# Side-chain swaps in an antibody Fv modelled against a ferredoxin

The target is a ferredoxin from unclassified Bacteroidota.

Target sequence: MVRIIFQRAKCIGCGSCVEVAPDRWKMNNLDGKSILIDAKGKKGFFTIELTDDEYQENKEAESICPMHIIRVEKY

Starting Fv, numbered sequentially along each chain: VH: EVQLVESGGGLVRPGRSLRLSCTVSGFTASYDVISWVRQAPGKGLEWISFITNKRRGGTKEYAASVKGRFTISRDDSKNIAYLQMNSLKTEDTAVYYCTRGSGSIGPSGRYHFMYVWGQGTTVTVSS VL: DIQMTQSPSSLSASVGDRVTITCRTSQDVSNYVAWYQQKPGKAPKLLIFDAEVLFTGVPSRFSGSGSGTVFTLTISSLQPEDFAAYYCQQYYDDTGTFGQGTRLEIK

Predicted starting complex, target first:
Amino acid sequence: MVRIIFQRAKCIGCGSCVEVAPDRWKMNNLDGKSILIDAKGKKGFFTIELTDDEYQENKEAESICPMHIIRVEKY
Amino acid sequence: EVQLVESGGGLVRPGRSLRLSCTVSGFTASYDVISWVRQAPGKGLEWISFITNKRRGGTKEYAASVKGRFTISRDDSKNIAYLQMNSLKTEDTAVYYCTRGSGSIGPSGRYHFMYVWGQGTTVTVSS
Amino acid sequence: DIQMTQSPSSLSASVGDRVTITCRTSQDVSNYVAWYQQKPGKAPKLLIFDAEVLFTGVPSRFSGSGSGTVFTLTISSLQPEDFAAYYCQQYYDDTGTFGQGTRLEIK
Repeated sequence: MVRIIFQRAKCIGCGSCVEVAPDRWKMNNLDGKSILIDAKGKKGFFTIELTDDEYQENKEAESICPMHIIRVEKY
Repeated sequence: EVQLVESGGGLVRPGRSLRLSCTVSGFTASYDVISWVRQAPGKGLEWISFITNKRRGGTKEYAASVKGRFTISRDDSKNIAYLQMNSLKTEDTAVYYCTRGSGSIGPSGRYHFMYVWGQGTTVTVSS
Repeated sequence: DIQMTQSPSSLSASVGDRVTITCRTSQDVSNYVAWYQQKPGKAPKLLIFDAEVLFTGVPSRFSGSGSGTVFTLTISSLQPEDFAAYYCQQYYDDTGTFGQGTRLEIK
């Protein structure tokens, strides 16, 4: 199982995560920040739990994010 | 980690041309914006131009002070951006910074703040 | 064009002081304001974007506030390394206008 945690309030909107993990990330055209698809949000943090299929793509998104606001962990 | 290195500055006579280069290390994202910002000696920052990522249309904009004389371009496959400066004037004397920015091209406009700055390259336009 | 006017143009302050720099815009720019620090002989560095969000690695003594036409940058307890020029920038339209700068000197 994989958990992704995204602190959206600090997103600069570069779209790096969308480039490397397009199945899980998209851009919101209204505020120019990334959306973690299907995540549940609380106080600016967005979280989703997934099967291991998406681990590698999202681990790349974690590493490429210039704000270091994406965390991908196995549990 | 993203880094920018400018090159191509120097001393030129008015009316001549220079081409600045900006080498960008790191992954090129679809929403990245490359901008040039200059700073005349003892003066503040002046935005010059931006170019959006090719996947977002490669949209270009210029400050009125350089429009028609300067041309921005980028080659995302090589991670290089360029500023072609033609018909240079003494007023163009400045340190030229290449910047990498990000921001929404949303309903209100196409501009960006700059979260990565190069160290700058100096252009001196003098008789 | 959106004009950005900073105040003061320069100031001197002591280590530990609270410093506030104001940026006024000629029209409503929502929260699309960034703040930059530039030390002598160096390139600018981003401090704050979207009026109040700290960029990664920026000390928490820096804060931003404002919306619309008036924005402030505050340093809550001035440190010796904060001697620098400070610039606001709007990114509401495609001109990307900067304020004229504020020079902060440490006594």

All structures and binding outcomes here are computational predictions, and none has been measured.

## CDR-L2 and the heavy-chain loops

Step 1 swaps VH phenylalanine 27 to histidine and VL threonine 56 to phenylalanine. VH Phe27, in CDR-H1, rests against target Glu19, Val20 and Ile64, while VL Thr56, in CDR-L2, touches target Met67. The modelled interface improves, and this variant becomes the template, the best design so far and the basis for further swaps.

The histidine keeps only Ile64, but the phenylalanine covers both Met67 and target His68, and VH Tyr115 gains contact with target Cys14. An aromatic ring plausibly suits the methionine and histidine surface, although neither swap can be credited alone.

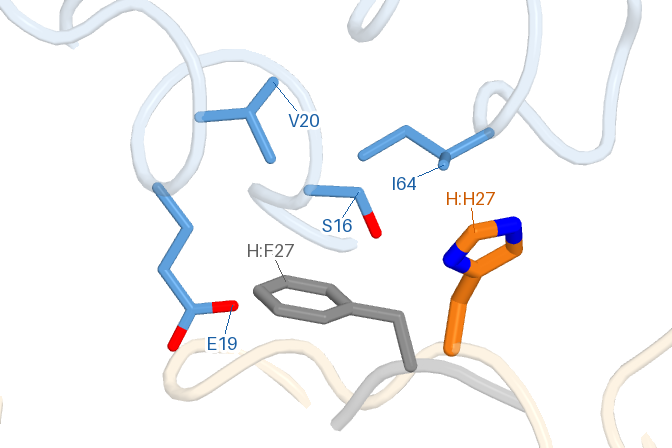
VH phenylalanine 27 to histidine near target Glu19, Val20 and Ile64, with the old side chain gray, the new one orange and target residues blue. The close-ups each come from a single predicted structure, whose polar contacts are dashed; the text counts only contacts that most of the models share.

Step 2 changes VH arginine 55 to serine and VH serine 102 to arginine. Arg55, in CDR-H2, has no stable contact in this template. Ser102, in CDR-H3, hydrogen-bonds to the backbone of target Ile12 and Cys14. The pair underperforms in silico and is dropped.

Ser55 makes no lasting contact, and Arg102 keeps the Ile12 bond and touches target Gly13 but loses the Cys14 bond. Contacts from VH Ala29 to target Ser16 and VH Tyr115 to Cys14 disappear, as does the salt bridge from VL Asp50 to target Lys33. The long arginine may crowd the target loop.

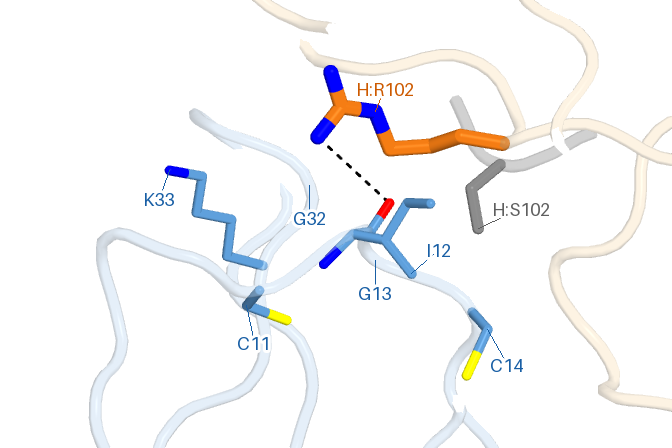
VH serine 102 to arginine beside target Ile12, Gly13 and Cys14.

Step 3 takes VL phenylalanine 55, which lies against target Ile12 and Met67, to tyrosine. The modelled interaction is essentially unchanged, so the template stays. Tyrosine keeps both contacts, suggesting that the ring does the work and the hydroxyl adds little.

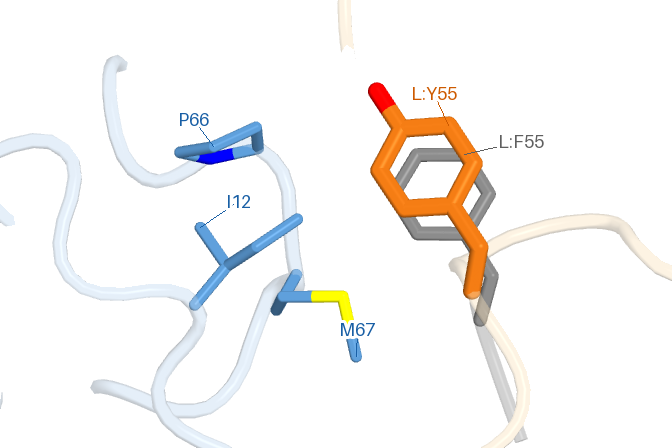
VL phenylalanine 55 to tyrosine beside target Ile12, Pro66 and Met67.

Step 4 combines VH aspartate 32 to asparagine with VH tyrosine 115 to histidine. Asp32 only grazes target Cys14, whereas Tyr115, in CDR-H3, spans target Ile12, Cys14 and Pro66. The modelled interface deteriorates, and neither swap is kept.

Asn32 gains a hydrogen bond to the Cys14 backbone, but His115 reaches only Ile12. The smaller, more polar ring may give up more nonpolar packing than the new bond repays.

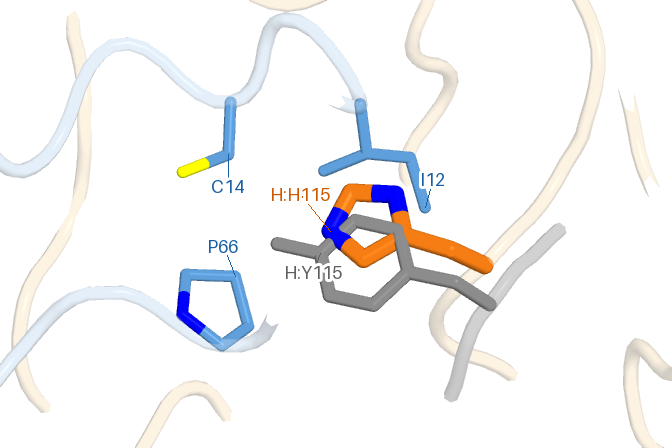
VH tyrosine 115 to histidine near target Ile12, Cys14 and Pro66.

Step 5 swaps VH tyrosine 31 to lysine and VL aspartate 50 to lysine. Tyr31 contacts target Gly15, Val18 and Met27, and Asp50 pairs with target Lys33. The modelled interaction gets much weaker, and the variant is discarded.

No reliable binding arrangement emerges, so new contacts cannot be read. Repulsion between VL Lys50 and target Lys33 is a plausible cause, but the swap at VH 31 may contribute.

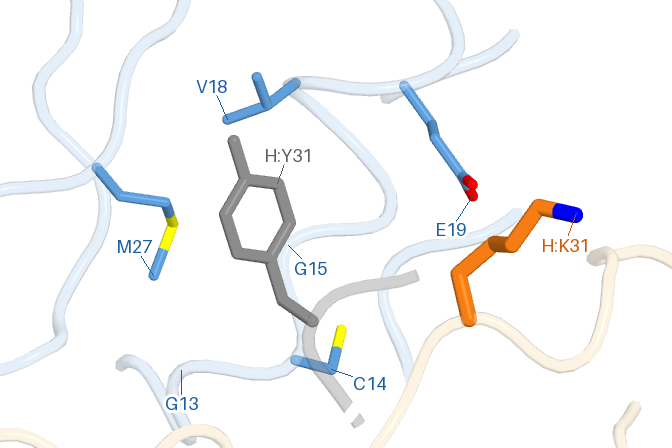
VH tyrosine 31 to lysine, overlaid on the template's pose near target Gly15, Val18 and Met27.

In step 6, VH histidine 27 to methionine accompanies VL phenylalanine 55 to tryptophan. The histidine touches target Ile64, and the phenylalanine touches target Ile12 and Met67. This pair falls far short of the template in silico and is set aside.

The complex cannot be placed with confidence. Tryptophan may be too bulky for a site that accepts phenylalanine and tyrosine, though the methionine's effect is not separated.

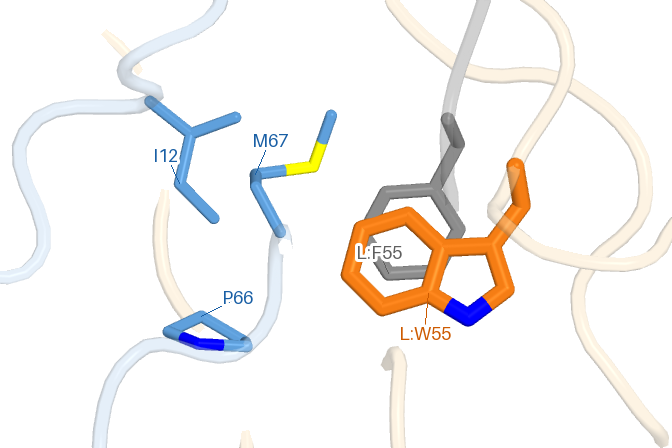
VL phenylalanine 55 to tryptophan beside target Ile12, Pro66 and Met67.

## Around the target's Ile12–Cys14 loop

Step 7 changes only VH serine 102, with its hydrogen bonds to the target Ile12 and Cys14 backbone, to tyrosine. The modelled interaction gets weaker, and the serine stays.

The ring lies across target Ile12, Gly13 and Cys14 without those bonds. As in step 2, VH Ala29 leaves target Ser16 and VH Tyr115 leaves Cys14, suggesting that a large residue here holds neighboring parts of the Fv away.

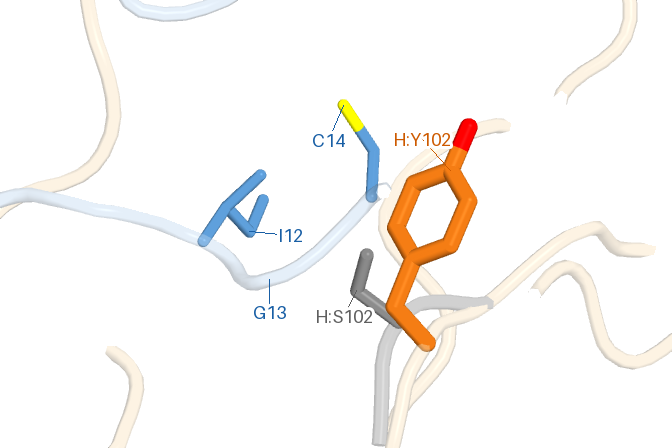
VH serine 102 to tyrosine beside target Ile12, Gly13 and Cys14.

Step 8 repeats VH serine 102 to tyrosine and adds VH serine 104 to histidine. Ser102 bonds to the same loop backbone, while Ser104 just brushes target Asp31 and Gly32. The variant underperforms the template in silico and is dropped.

His104 hydrogen-bonds to the Asp31 backbone and touches Gly32, but every loss from step 7 recurs. The added bond apparently cannot make up for them.

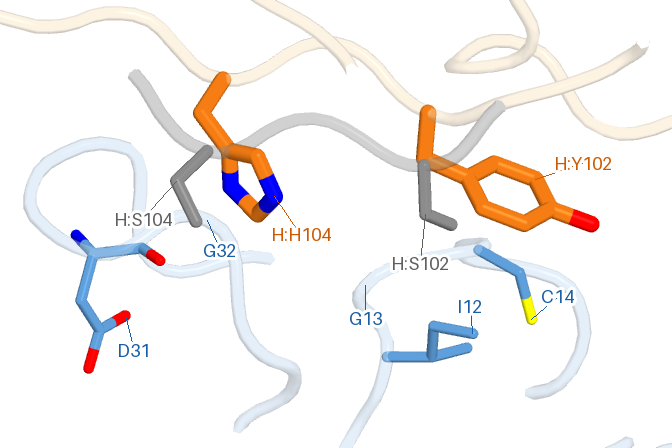
VH serine 102 to tyrosine and VH serine 104 to histidine, with target Ile12, Gly13, Cys14, Asp31 and Gly32.

Step 9 swaps VH tyrosine 31, which meets target Gly15, Val18 and Met27, to valine. The modelled interface holds about level, and the template is retained.

Valine finds no consistent partner and the Fv shifts, so that VH Arg100 gains a hydrogen bond to target Ser16 while VH Tyr115 loses target Cys14. The ring seems dispensable, perhaps because the shift compensates.

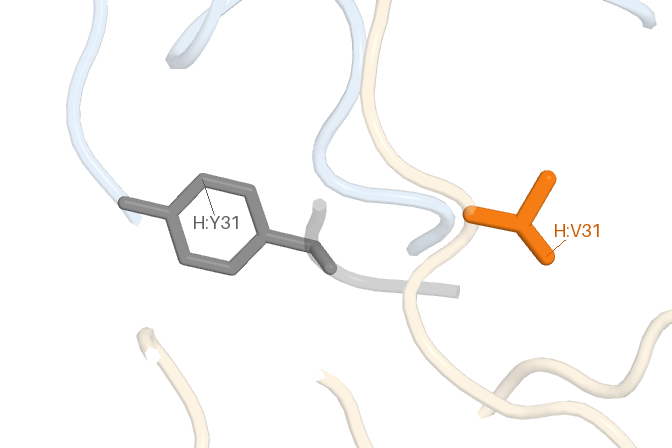
VH tyrosine 31 to valine, with the template laid onto the new pose and no target residue close enough to draw.

Step 10 takes VH serine 102, still bonded to the target Ile12 and Cys14 backbone, to aspartate. The modelled interface deteriorates sharply, and the swap is rejected.

The prediction yields no dependable pose. Aspartate is fairly small, but it is charged and lacks serine's hydrogen-bond donor. Together with the arginine and tyrosine variants, this suggests that the site favors a small, neutral hydroxyl.

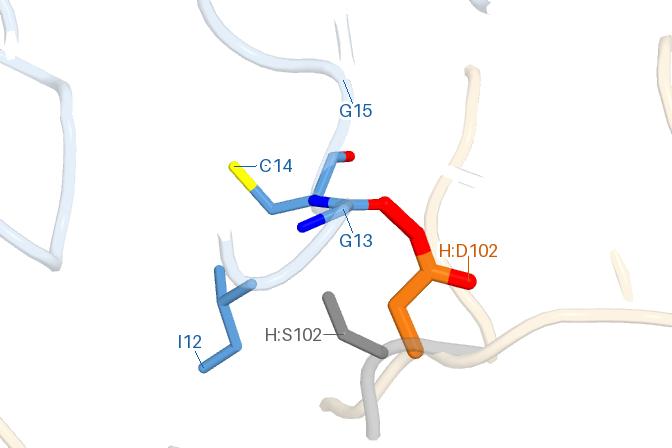
VH serine 102 to aspartate beside target Ile12, Gly13, Cys14 and Gly15.

Step 11 changes VH phenylalanine 113, a CDR-H3 residue resting on target Ile12, to isoleucine. The modelled interaction gets stronger, and this variant becomes the template.

VH Ile113 still touches Ile12, while a backbone hydrogen bond between VH Ser30 and target Glu19 is lost. The contacts do not explain the gain, though a compact branched side chain may fit Ile12 more closely.

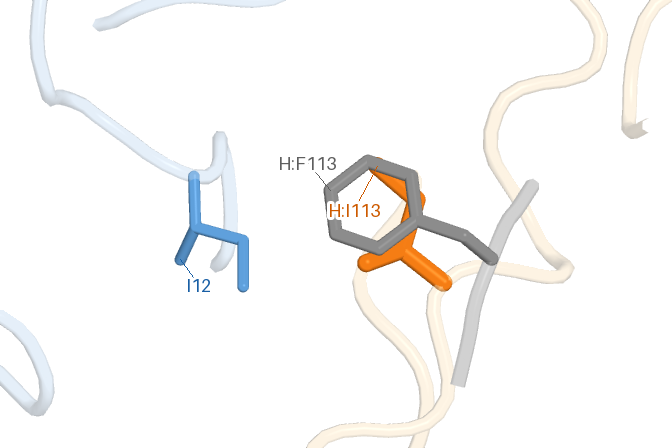
VH phenylalanine 113 to isoleucine beside target Ile12.

## The VL surface and the flanking VH loops

Step 12 pairs VH arginine 55 to asparagine with VL phenylalanine 49 to aspartate. In this template Arg55 forms a salt bridge with target Glu19, and the framework residue Phe49 covers target Cys11, Ile12 and Met67. The pair underperforms by a wide margin in silico and is discarded.

No trustworthy complex is predicted. The swaps remove a charge pair and put a carboxylate against a nonpolar patch, and either could be responsible.

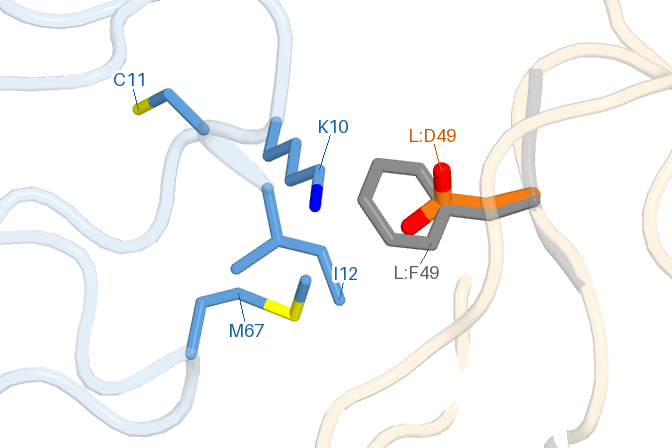
VL phenylalanine 49 to aspartate, overlaid on the template's pose near target Lys10, Cys11, Ile12 and Met67.

Step 13 swaps VH tyrosine 31 to phenylalanine and VH glycine 106 to histidine. Tyr31 now only skims target Cys14, and Gly106 is at the edge of contact with target Asn29. The modelled interaction is about the same, so the template stands.

Phe31 has no persistent contact, while His106 bonds to the backbone of target Leu30 and touches target Asp31. These peripheral contacts may be too exposed to add much.

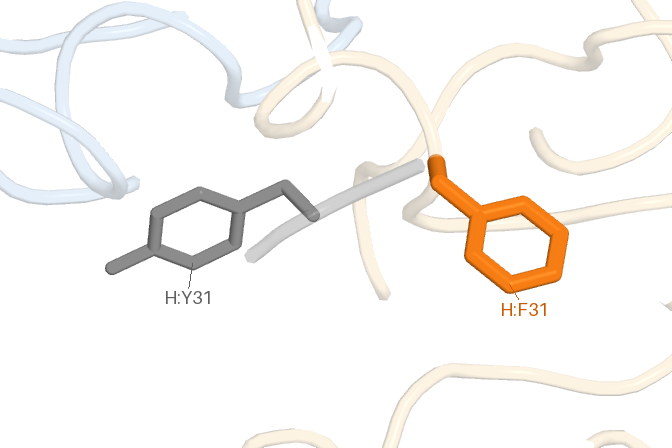
VH tyrosine 31 to phenylalanine, with the template laid onto the new pose and no target residue close enough to draw.

Step 14 changes VH threonine 28, which has no stable target contact, to valine. The variant matches the template in silico and is not adopted. Valine does not engage the target either, which probably explains the tolerance.

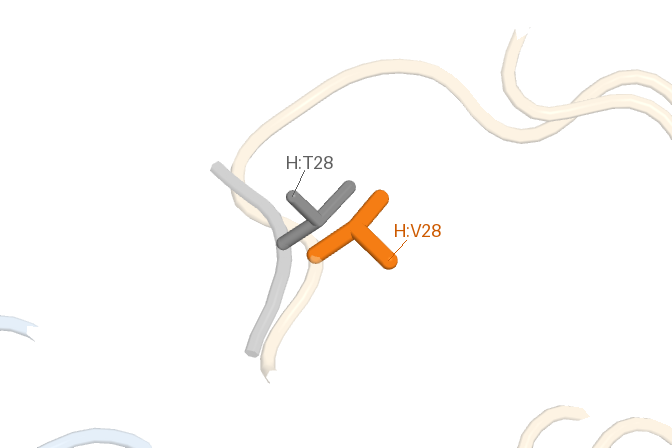
VH threonine 28 to valine, with no target residue close enough to draw.

Step 15 combines VH aspartate 32 to serine with VL valine 53 to isoleucine. Asp32 has no lasting contact here, and Val53, in CDR-L2, lies against target Lys10. The modelled interface improves, and both swaps enter the template.

Ser32 stays out of steady contact, and Ile53 remains on Lys10. Elsewhere, VH Arg56 gains a hydrogen bond to the target Gly13 backbone, and VH Ser102 settles against target Cys14. Removing a charge near this loop or better covering the lysine's hydrocarbon stem could help, but the two are not separated.

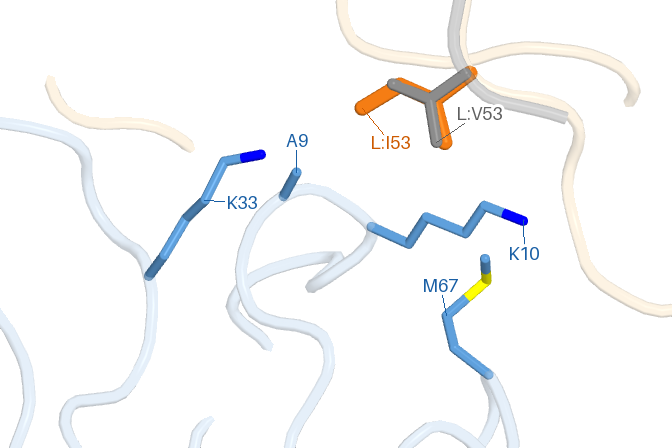
VL valine 53 to isoleucine near target Ala9, Lys10, Lys33 and Met67.

Step 16 swaps VH arginine 100 to glutamine and VH glycine 106 to asparagine. Arg100 hydrogen-bonds to target Ser16, while Gly106 has no steady partner. The modelled interface shows little change, and the template is kept. Neither new residue holds a target contact, so the Ser16 bond appears expendable.

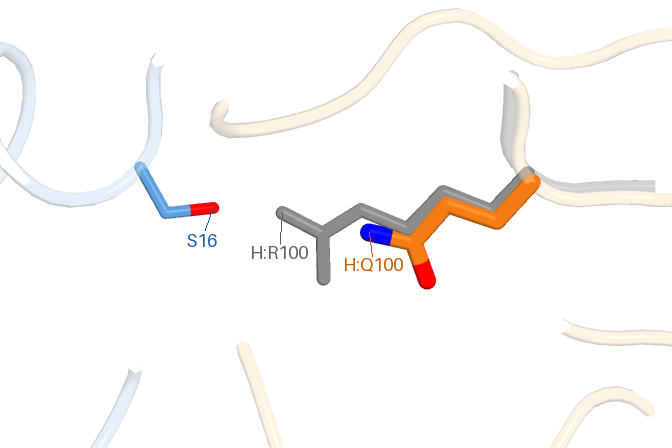
VH arginine 100 to glutamine near target Ser16.

## The complete interface

The best design is the template from step 15, carrying the swaps to VH His27, Ser32 and Ile113 and VL Ile53 and Phe56. It far outperforms the starting Fv in silico, and its interface is predicted with confidence.

Its sequence is: VH: EVQLVESGGGLVRPGRSLRLSCTVSGHTASYSVISWVRQAPGKGLEWISFITNKRRGGTKEYAASVKGRFTISRDDSKNIAYLQMNSLKTEDTAVYYCTRGSGSIGPSGRYHIMYVWGQGTTVTVSS VL: DIQMTQSPSSLSASVGDRVTITCRTSQDVSNYVAWYQQKPGKAPKLLIFDAEILFFGVPSRFSGSGSGTVFTLTISSLQPEDFAAYYCQQYYDDTGTFGQGTRLEIK

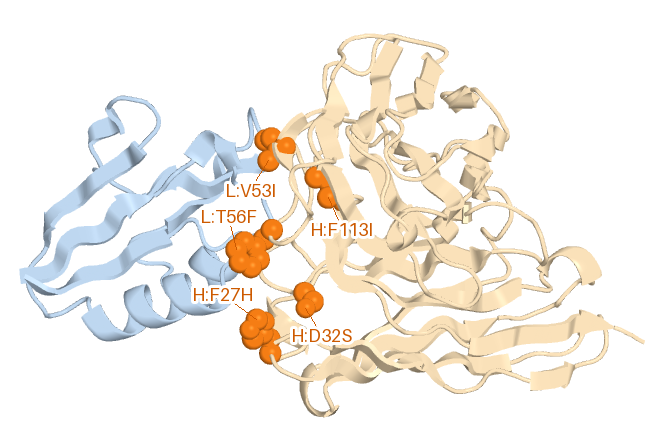
The whole final complex, with the target pale blue, the Fv pale orange and side chains that differ from the start as orange spheres.

The predictions favor a binder that combines backbone hydrogen bonds to the target's Ile12–Cys14 loop with nonpolar cover of target Ile12, Pro66 and Met67. The clearest preference is for serine at VH 102, with VH Arg56 bonding to the same loop. Around Ile12, the favored design has a branched aliphatic residue at VH 113 and aromatic rings at VH 115, VL 49 and VL 55. VL Phe56 extends the cover to target His68 and VL Ile53 rests on target Lys10, though each arrives with a second swap.

Complementary charges flank this core, with VH Arg55 facing target Glu19 and VL Asp50 facing target Lys33. VH 28, 31, 100 and 106 tolerate the uncharged replacements tried.

The predictions argue most directly against bulk or charge at VH 102. With less certainty, because the swaps come in pairs, they also disfavor histidine at VH 115, tryptophan at VL 55, an acid at VL 49 and a positive charge opposite target Lys33.